Mutating a minibinder against a bulb-type lectin domain

The target is a bulb-type lectin domain-containing protein from a marine metagenome.

Target sequence: MANSIINSQGRSVLHIDSDDGAITLAELKATNEATVVSADIVEMFWQTATSIAIDRGGTEVHTFTGTGHWNLTAAGTVLSGTNTADIGINVSGDSYAIIVVHKQYTGG

Starting binder: SPYGLSEEEVAALMEPAARRFIKIGLKHYTKEEVERQIRELFAAMFGEEYGEEALRRYRAAYAEYERANQ

This is the structural model for those sequences.
Amino acid sequence: MANSIINSQGRSVLHIDSDDGAITLAELKATNEATVVSADIVEMFWQTATSIAIDRGGTEVHTFTGTGHWNLTAAGTVLSGTNTADIGINVSGDSYAIIVVHKQYTGG
Amino acid sequence: SPYGLSEEEVAALMEPAARRFIKIGLKHYTKEEVERQIRELFAAMFGEEYGEEALRRYRAAYAEYERANQ
């Protein structure tokens, strides 16, 4: 029932399971990584009966409906917003998503 | 992987994804549609071989789910 995060070097994958939440940059750090200073959402799959709204630090950047897949890197874009802010997940009903983020580090 | 995820990192996504497709996907889609969705998800995001493996894992998880809910 809870959202979860898989952290790896340079990337994290967010599993969204019908739960609201804010994911902080600290939560994106794997044990052996340097401090994460920013993160860009680069790909998303979603399936929702209602909607999934994504915010960065409380500012909404996009709302997803239905079932879909968006590869932002292949489309030459990023999901816009302040990439140093929390990633906010806002759902209103049964929802599932896989969100890939690319991370930037101190000194990197 | 096109996003630099290792084989192990992609494999770690498969069991949780199967459980969620069973939990949520079957509320809204037929069994056949859900199978297509998980295969296509992993194929599109990570590569064709991962789509086939994710489908195999989904089917195993679905069989366990079906037995538990008889």

No binder here has been made or tested; all structures and binding effects are computed predictions.

When L5→Q is introduced into the starting binder, our first incumbent, predicted binding weakens. A greasy loop residue becomes polar, but neither version has a reliable docked position, so no contact can be blamed.

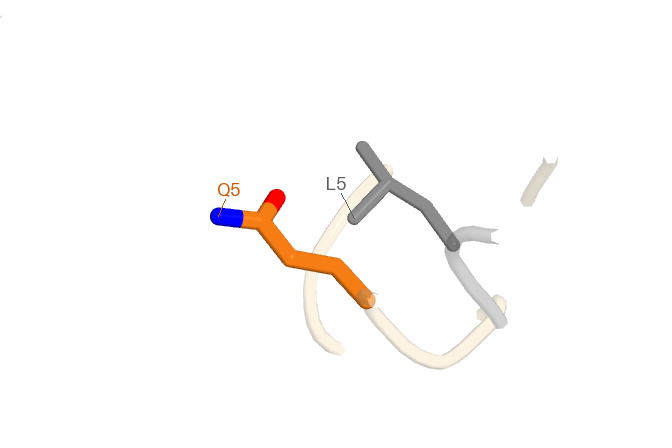
L5→Q, with the old side chain gray and the new one orange; target residues, blue in these close-ups, are too distant to appear here. Throughout, dashed lines are the polar contacts of just the one model drawn; a bond that most other predictions lack is treated as absent in the text.

Against the incumbent, the E9→Q + A17→F variant loses on predicted affinity. The binder's first helix gives up a negative charge and gains a bulky ring. Docking remains uncertain, and either mutation could be responsible.

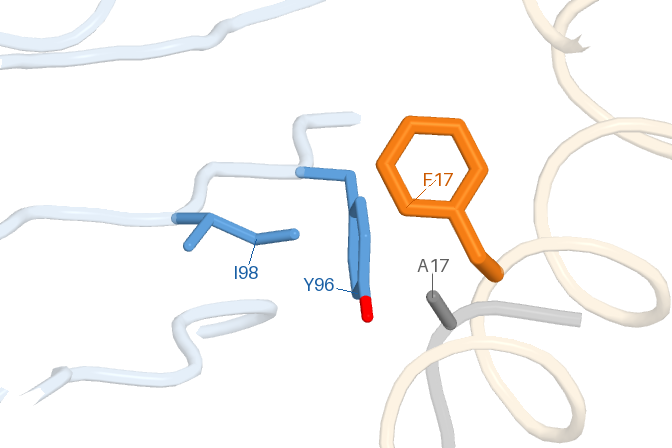
A17→F, with target residues Y96 and I98.

Modeling suggests that, upon R20→M + K23→L, the binder loses affinity. Both mutations replace positive charges on the first helix with hydrophobic side chains. That removes potential salt-bridge partners, though no dependable pose shows whether this is the cause.

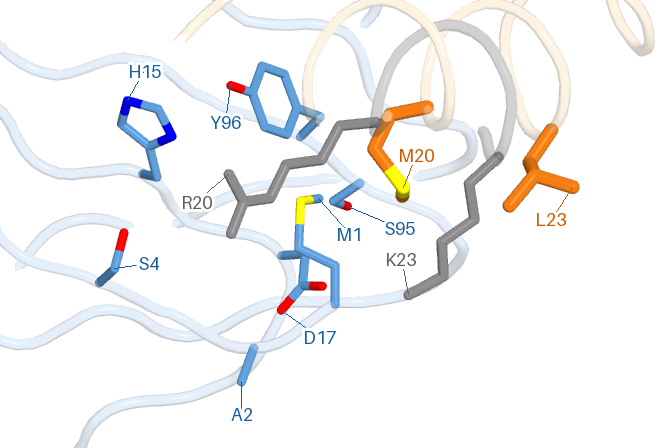
R20→M + K23→L, with target residues including H15, D17, S95 and Y96.

One would expect the L5→M + A17→E variant to bind more weakly than the incumbent. Methionine keeps the loop position hydrophobic, while glutamate puts a charge in place of a small helical residue. The binder's placement is still unresolved.

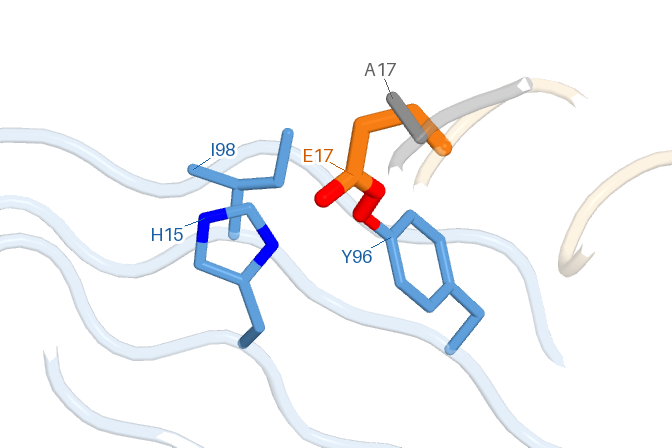
A17→E, with target residues H15, Y96 and I98.

With L13→I + F21→D, predicted binding weakens. In the first helix, isoleucine moves a branch closer to the backbone and aspartate replaces an aromatic ring with a short acid. Both are generally poorer helix formers, but there are no trustworthy contacts to consult.

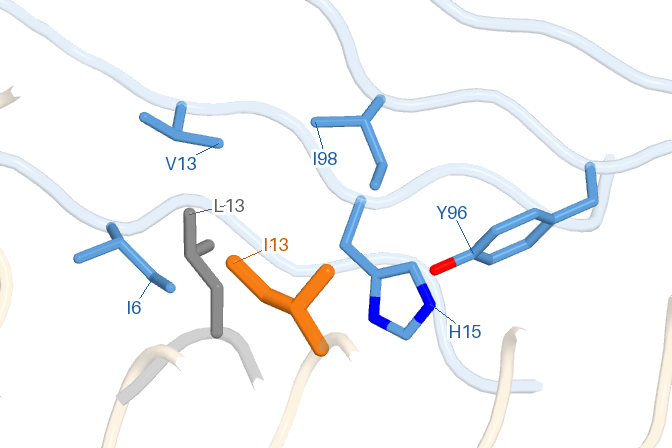
L13→I, with target residues I6, V13, H15, Y96 and I98.

The K23→D + Y29→L variant roughly ties the incumbent on predicted affinity, and is not kept. It reverses a charge on the first helix and removes a ring from the following loop. A tie between two uncertainly docked binders says little about either position.

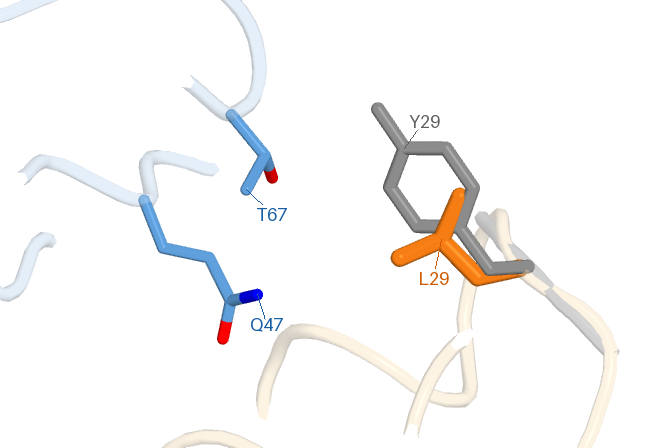
Y29→L, with target residues Q47 and T67.

Modeling suggests that, upon M45→F, the binder retains about the same affinity. This position in the second helix stays large and hydrophobic, trading a flexible chain for a ring. No clear binding mode emerges, and the incumbent stands.

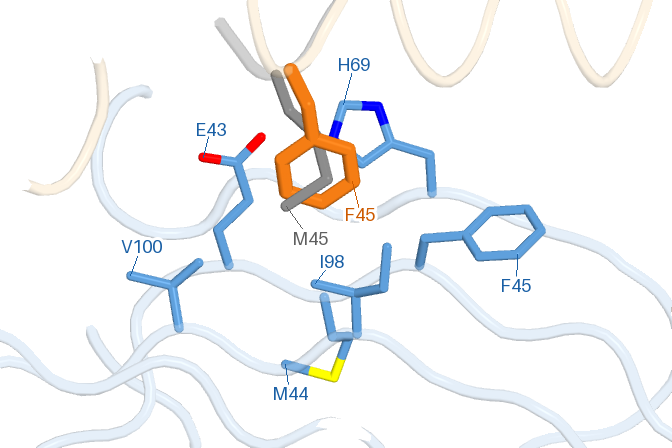
M45→F, with target residues including F45, H69, I98 and V100.

One would expect the M45→D variant to bind more weakly than the incumbent. Since phenylalanine is tolerated and aspartate is not, the position may prefer a large nonpolar side chain. With docking unsettled, that is an inference from chemistry alone.

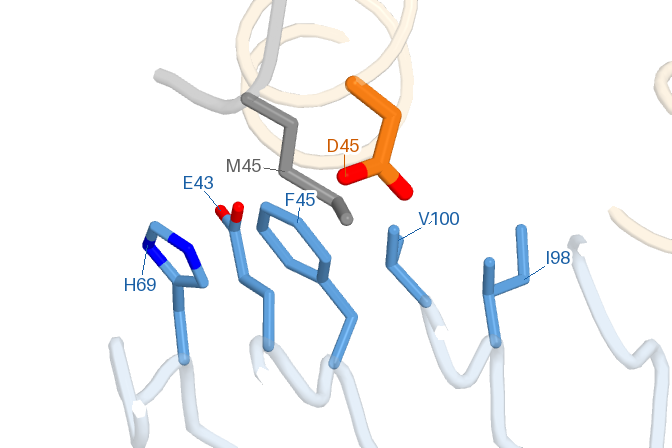
M45→D, with target residues E43, F45, H69, I98 and V100.

When G25→H + M45→E is introduced, predicted binding drops. This fits a dislike of acids at binder position 45, but histidine also adds bulk to the first helix where there was no side chain. Neither effect can be traced to a reliable contact.

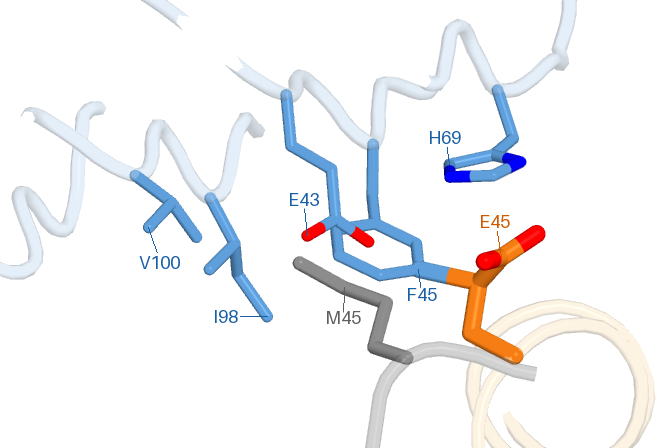
M45→E, with target residues E43, F45, H69, I98 and V100.

Against the incumbent, P16→G about ties on predicted affinity. A rigid residue in the first helix becomes a very flexible one, without settling where the binder sits. The mutation is left behind.

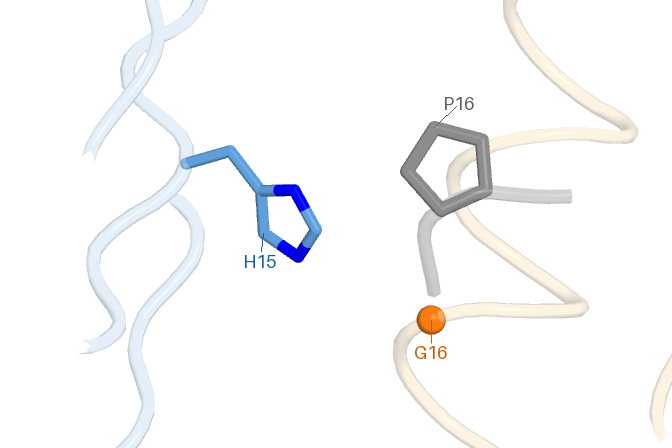
P16→G, with target residue H15.

Modeling suggests that, upon A17→P, the binder loses affinity. Proline lacks the backbone hydrogen a helix uses for bonding, and this one directly follows the binder's P16. Helix distortion is plausible, though the pose is too uncertain to offer evidence.

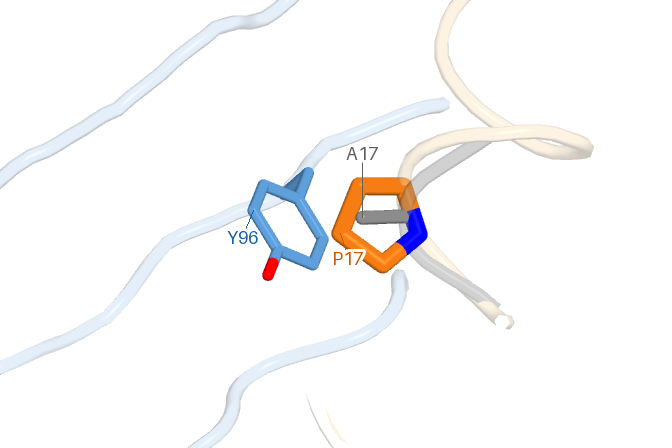
A17→P, with target residue Y96.

One would expect the H28→Q variant to bind far more tightly, and it becomes the incumbent. The binder now docks in a well-defined way, with Q28, at the end of its first helix, hydrogen bonding to the backbone of the target's T48. Glutamine's flexible amide may reach that backbone more readily than a histidine ring can. The bond alone may not explain so large a change, but this mutation is enough to settle the model.

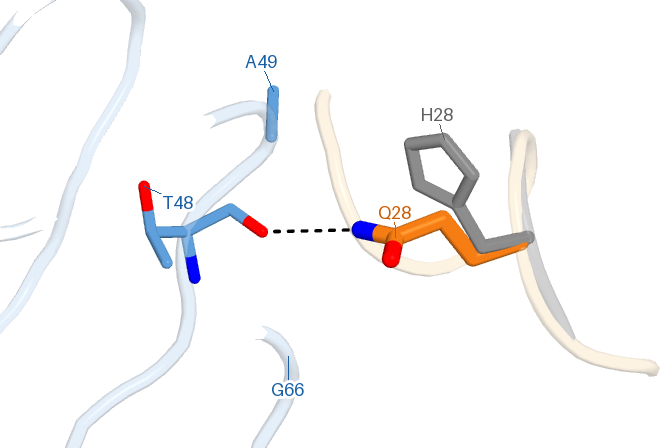
H28→Q, with target residues T48, A49 and G66.

When V10→I + Q28→R is introduced, predicted binding improves, and both mutations carry forward. Neither valine nor isoleucine at binder position 10 steadily touches the target. R28 gives up glutamine's hydrogen bond and only grazes the target's T48, A49 and G66.

Elsewhere, the binder's F21 now rests against target Y96, and its L41 against target G68. Meanwhile, binder G25 loses a backbone hydrogen bond to target Q47, and binder Y29 leaves target T67. The gain may come from this redistributed packing, but the mutated residues' own contacts do not explain it, and neither earns the credit alone.

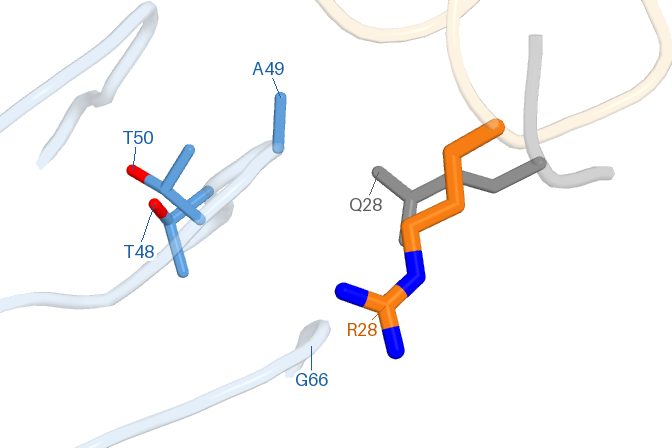
Q28→R, with target residues T48, A49, T50 and G66.

Against the incumbent, the L13→V variant loses on predicted affinity. The binder's L13 lies against the target's H15 and I98, with a backbone hydrogen bond to Y96. With valine the binder shifts, and this residue instead meets target I6 and V13 and makes a backbone hydrogen bond to H15.

In the shifted pose, binder E9 bonds to target S8, while binder I24 and K27 touch target Y96 and D94, respectively. But binder Y3 loses its hold on target S8 and V100, and binder L5 leaves target I6. Leucine's shape probably helps keep the helix in register, which also fits the earlier loss with isoleucine alongside F21→D.

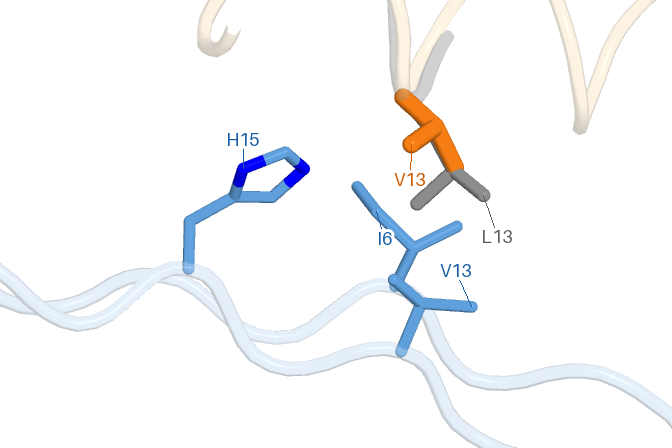
L13→V, with target residues I6, V13 and H15.

Modeling suggests that, upon Y3→D + E9→R, the binder loses a great deal of affinity, along with any definite pose. In the incumbent, the loop residue Y3 lies against the target's R11, E43 and V100, hydrogen bonds to E43, and makes a backbone bond to S8. Binder E9 rests on target I6. Aspartate cannot supply the ring's surface and may repel target E43, although the charge reversal at position 9 could also contribute.

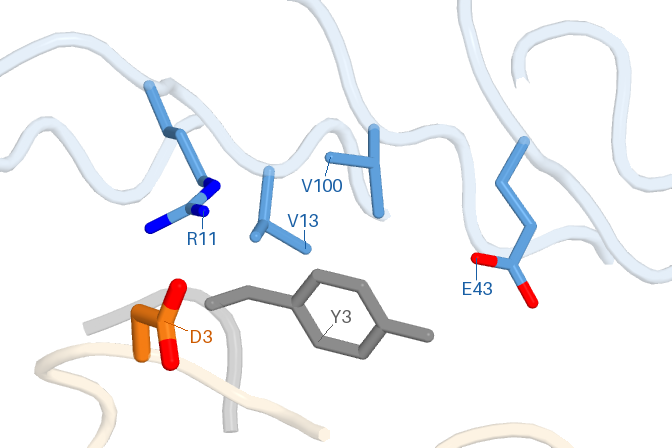
Y3→D, with target residues R11, V13, E43 and V100.

One would expect the E9→M + F21→L variant to bind far more weakly than the incumbent. The binder's E9 had touched target I6, and its F21 had packed against target Q47 and Y96; now no stable placement is found. Leucine may be a poor substitute for a flat ring beside that tyrosine. Still, every variant that changes E9 or F21 changes something else too, so the blame stays shared.

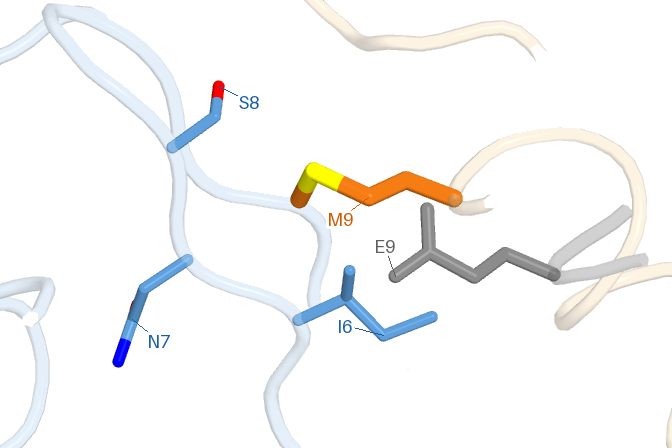
E9→M, with target residues I6, N7 and S8.

When Y3→H + L41→G is introduced, predicted binding improves, making this the incumbent. Binder H3 keeps tyrosine's packing against target V100 and hydrogen bonds to target R11, giving up the bonds to S8 and E43. Unlike aspartate, histidine preserves a polar ring at this mixed charged and greasy patch.

In the second helix, L41 had covered the target's F45, G68 and H69, whereas glycine only brushes F45. Binder G25 regains its backbone bond to target Q47, and binder M45 loses contact with target M44. Removing bulk might let the helices settle differently, but the two mutations are never tested apart.

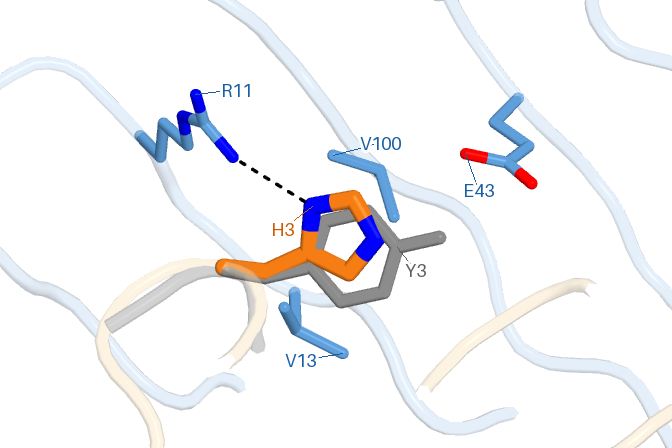
Y3→H, with target residues R11, V13, E43 and V100.

Against the incumbent, the L13→V + M45→R variant loses heavily on predicted affinity and no longer docks convincingly. It disturbs both binder L13, with its contacts to target H15, Y96 and I98, and binder M45, which lies across target E43, F45, H69 and I98. Valine was already unfavorable alone. Arginine probably adds the cost of burying a charge against a largely nonpolar surface, in keeping with the acidic variants at position 45.

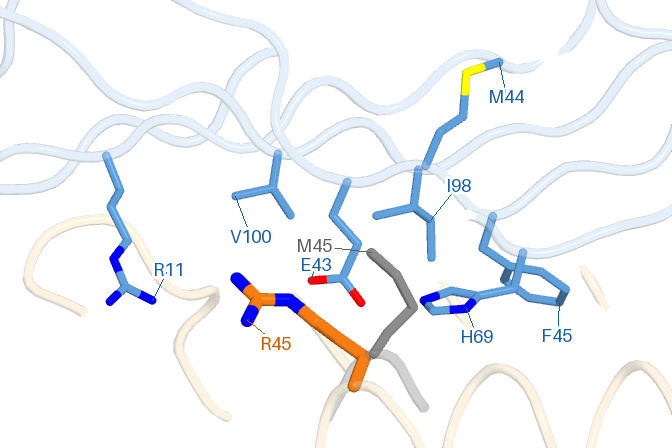
M45→R, with target residues including E43, F45, H69 and I98.

The best design overall carries Y3→H + V10→I + H28→R + L41→G. It has a confidently modeled interface and is predicted to bind far better than the start.

Final binder: SPHGLSEEEIAALMEPAARRFIKIGLKRYTKEEVERQIREGFAAMFGEEYGEEALRRYRAAYAEYERANQ

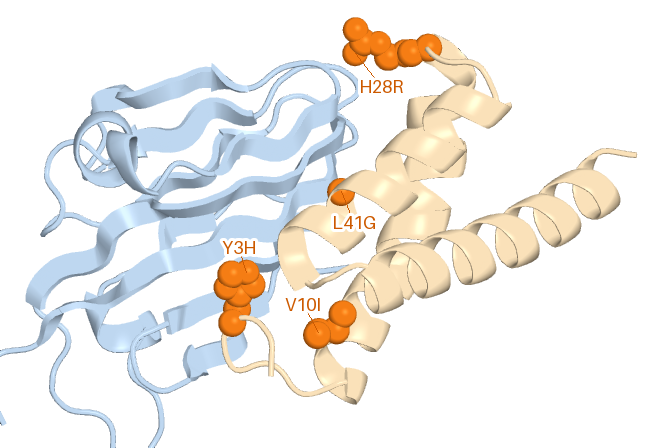
The final complex, with the target pale blue, the binder pale orange and the side chains that differ from the start as orange spheres.

The predictions favor a binder that covers the target's strands around F45, Y96 and I98 with nonpolar side chains. On the binder, that means leucine at 13, an aromatic ring at 21 and a large uncharged residue at 45, supported by P16, A17, F42 and F46. Near the binder's N-terminus, a polar ring at 3 suits target R11 and V100, while L5 and E9 lie against target I6.

Polar contacts surround this core. Binder R20 forms salt bridges with target D17 and D94, and binder K23 also pairs with D94. Binder I24 packs near target Q47, which takes hydrogen bonds from binder Q37 and the G25 backbone, while binder Y29 bonds to target T67. Position 28 favors a long, flexible hydrogen-bond donor over histidine: in the final model, R28 reaches the target's T48 backbone, as glutamine did earlier.

The mutations most clearly disfavored by the predictions, each tested alone, are glutamine at binder position 5, valine at 13, proline at 17 and aspartate at 45. Paired mutations also caution against other charges at 45, replacing E9, removing the rings at 3 and 21, and making 20 and 23 hydrophobic together.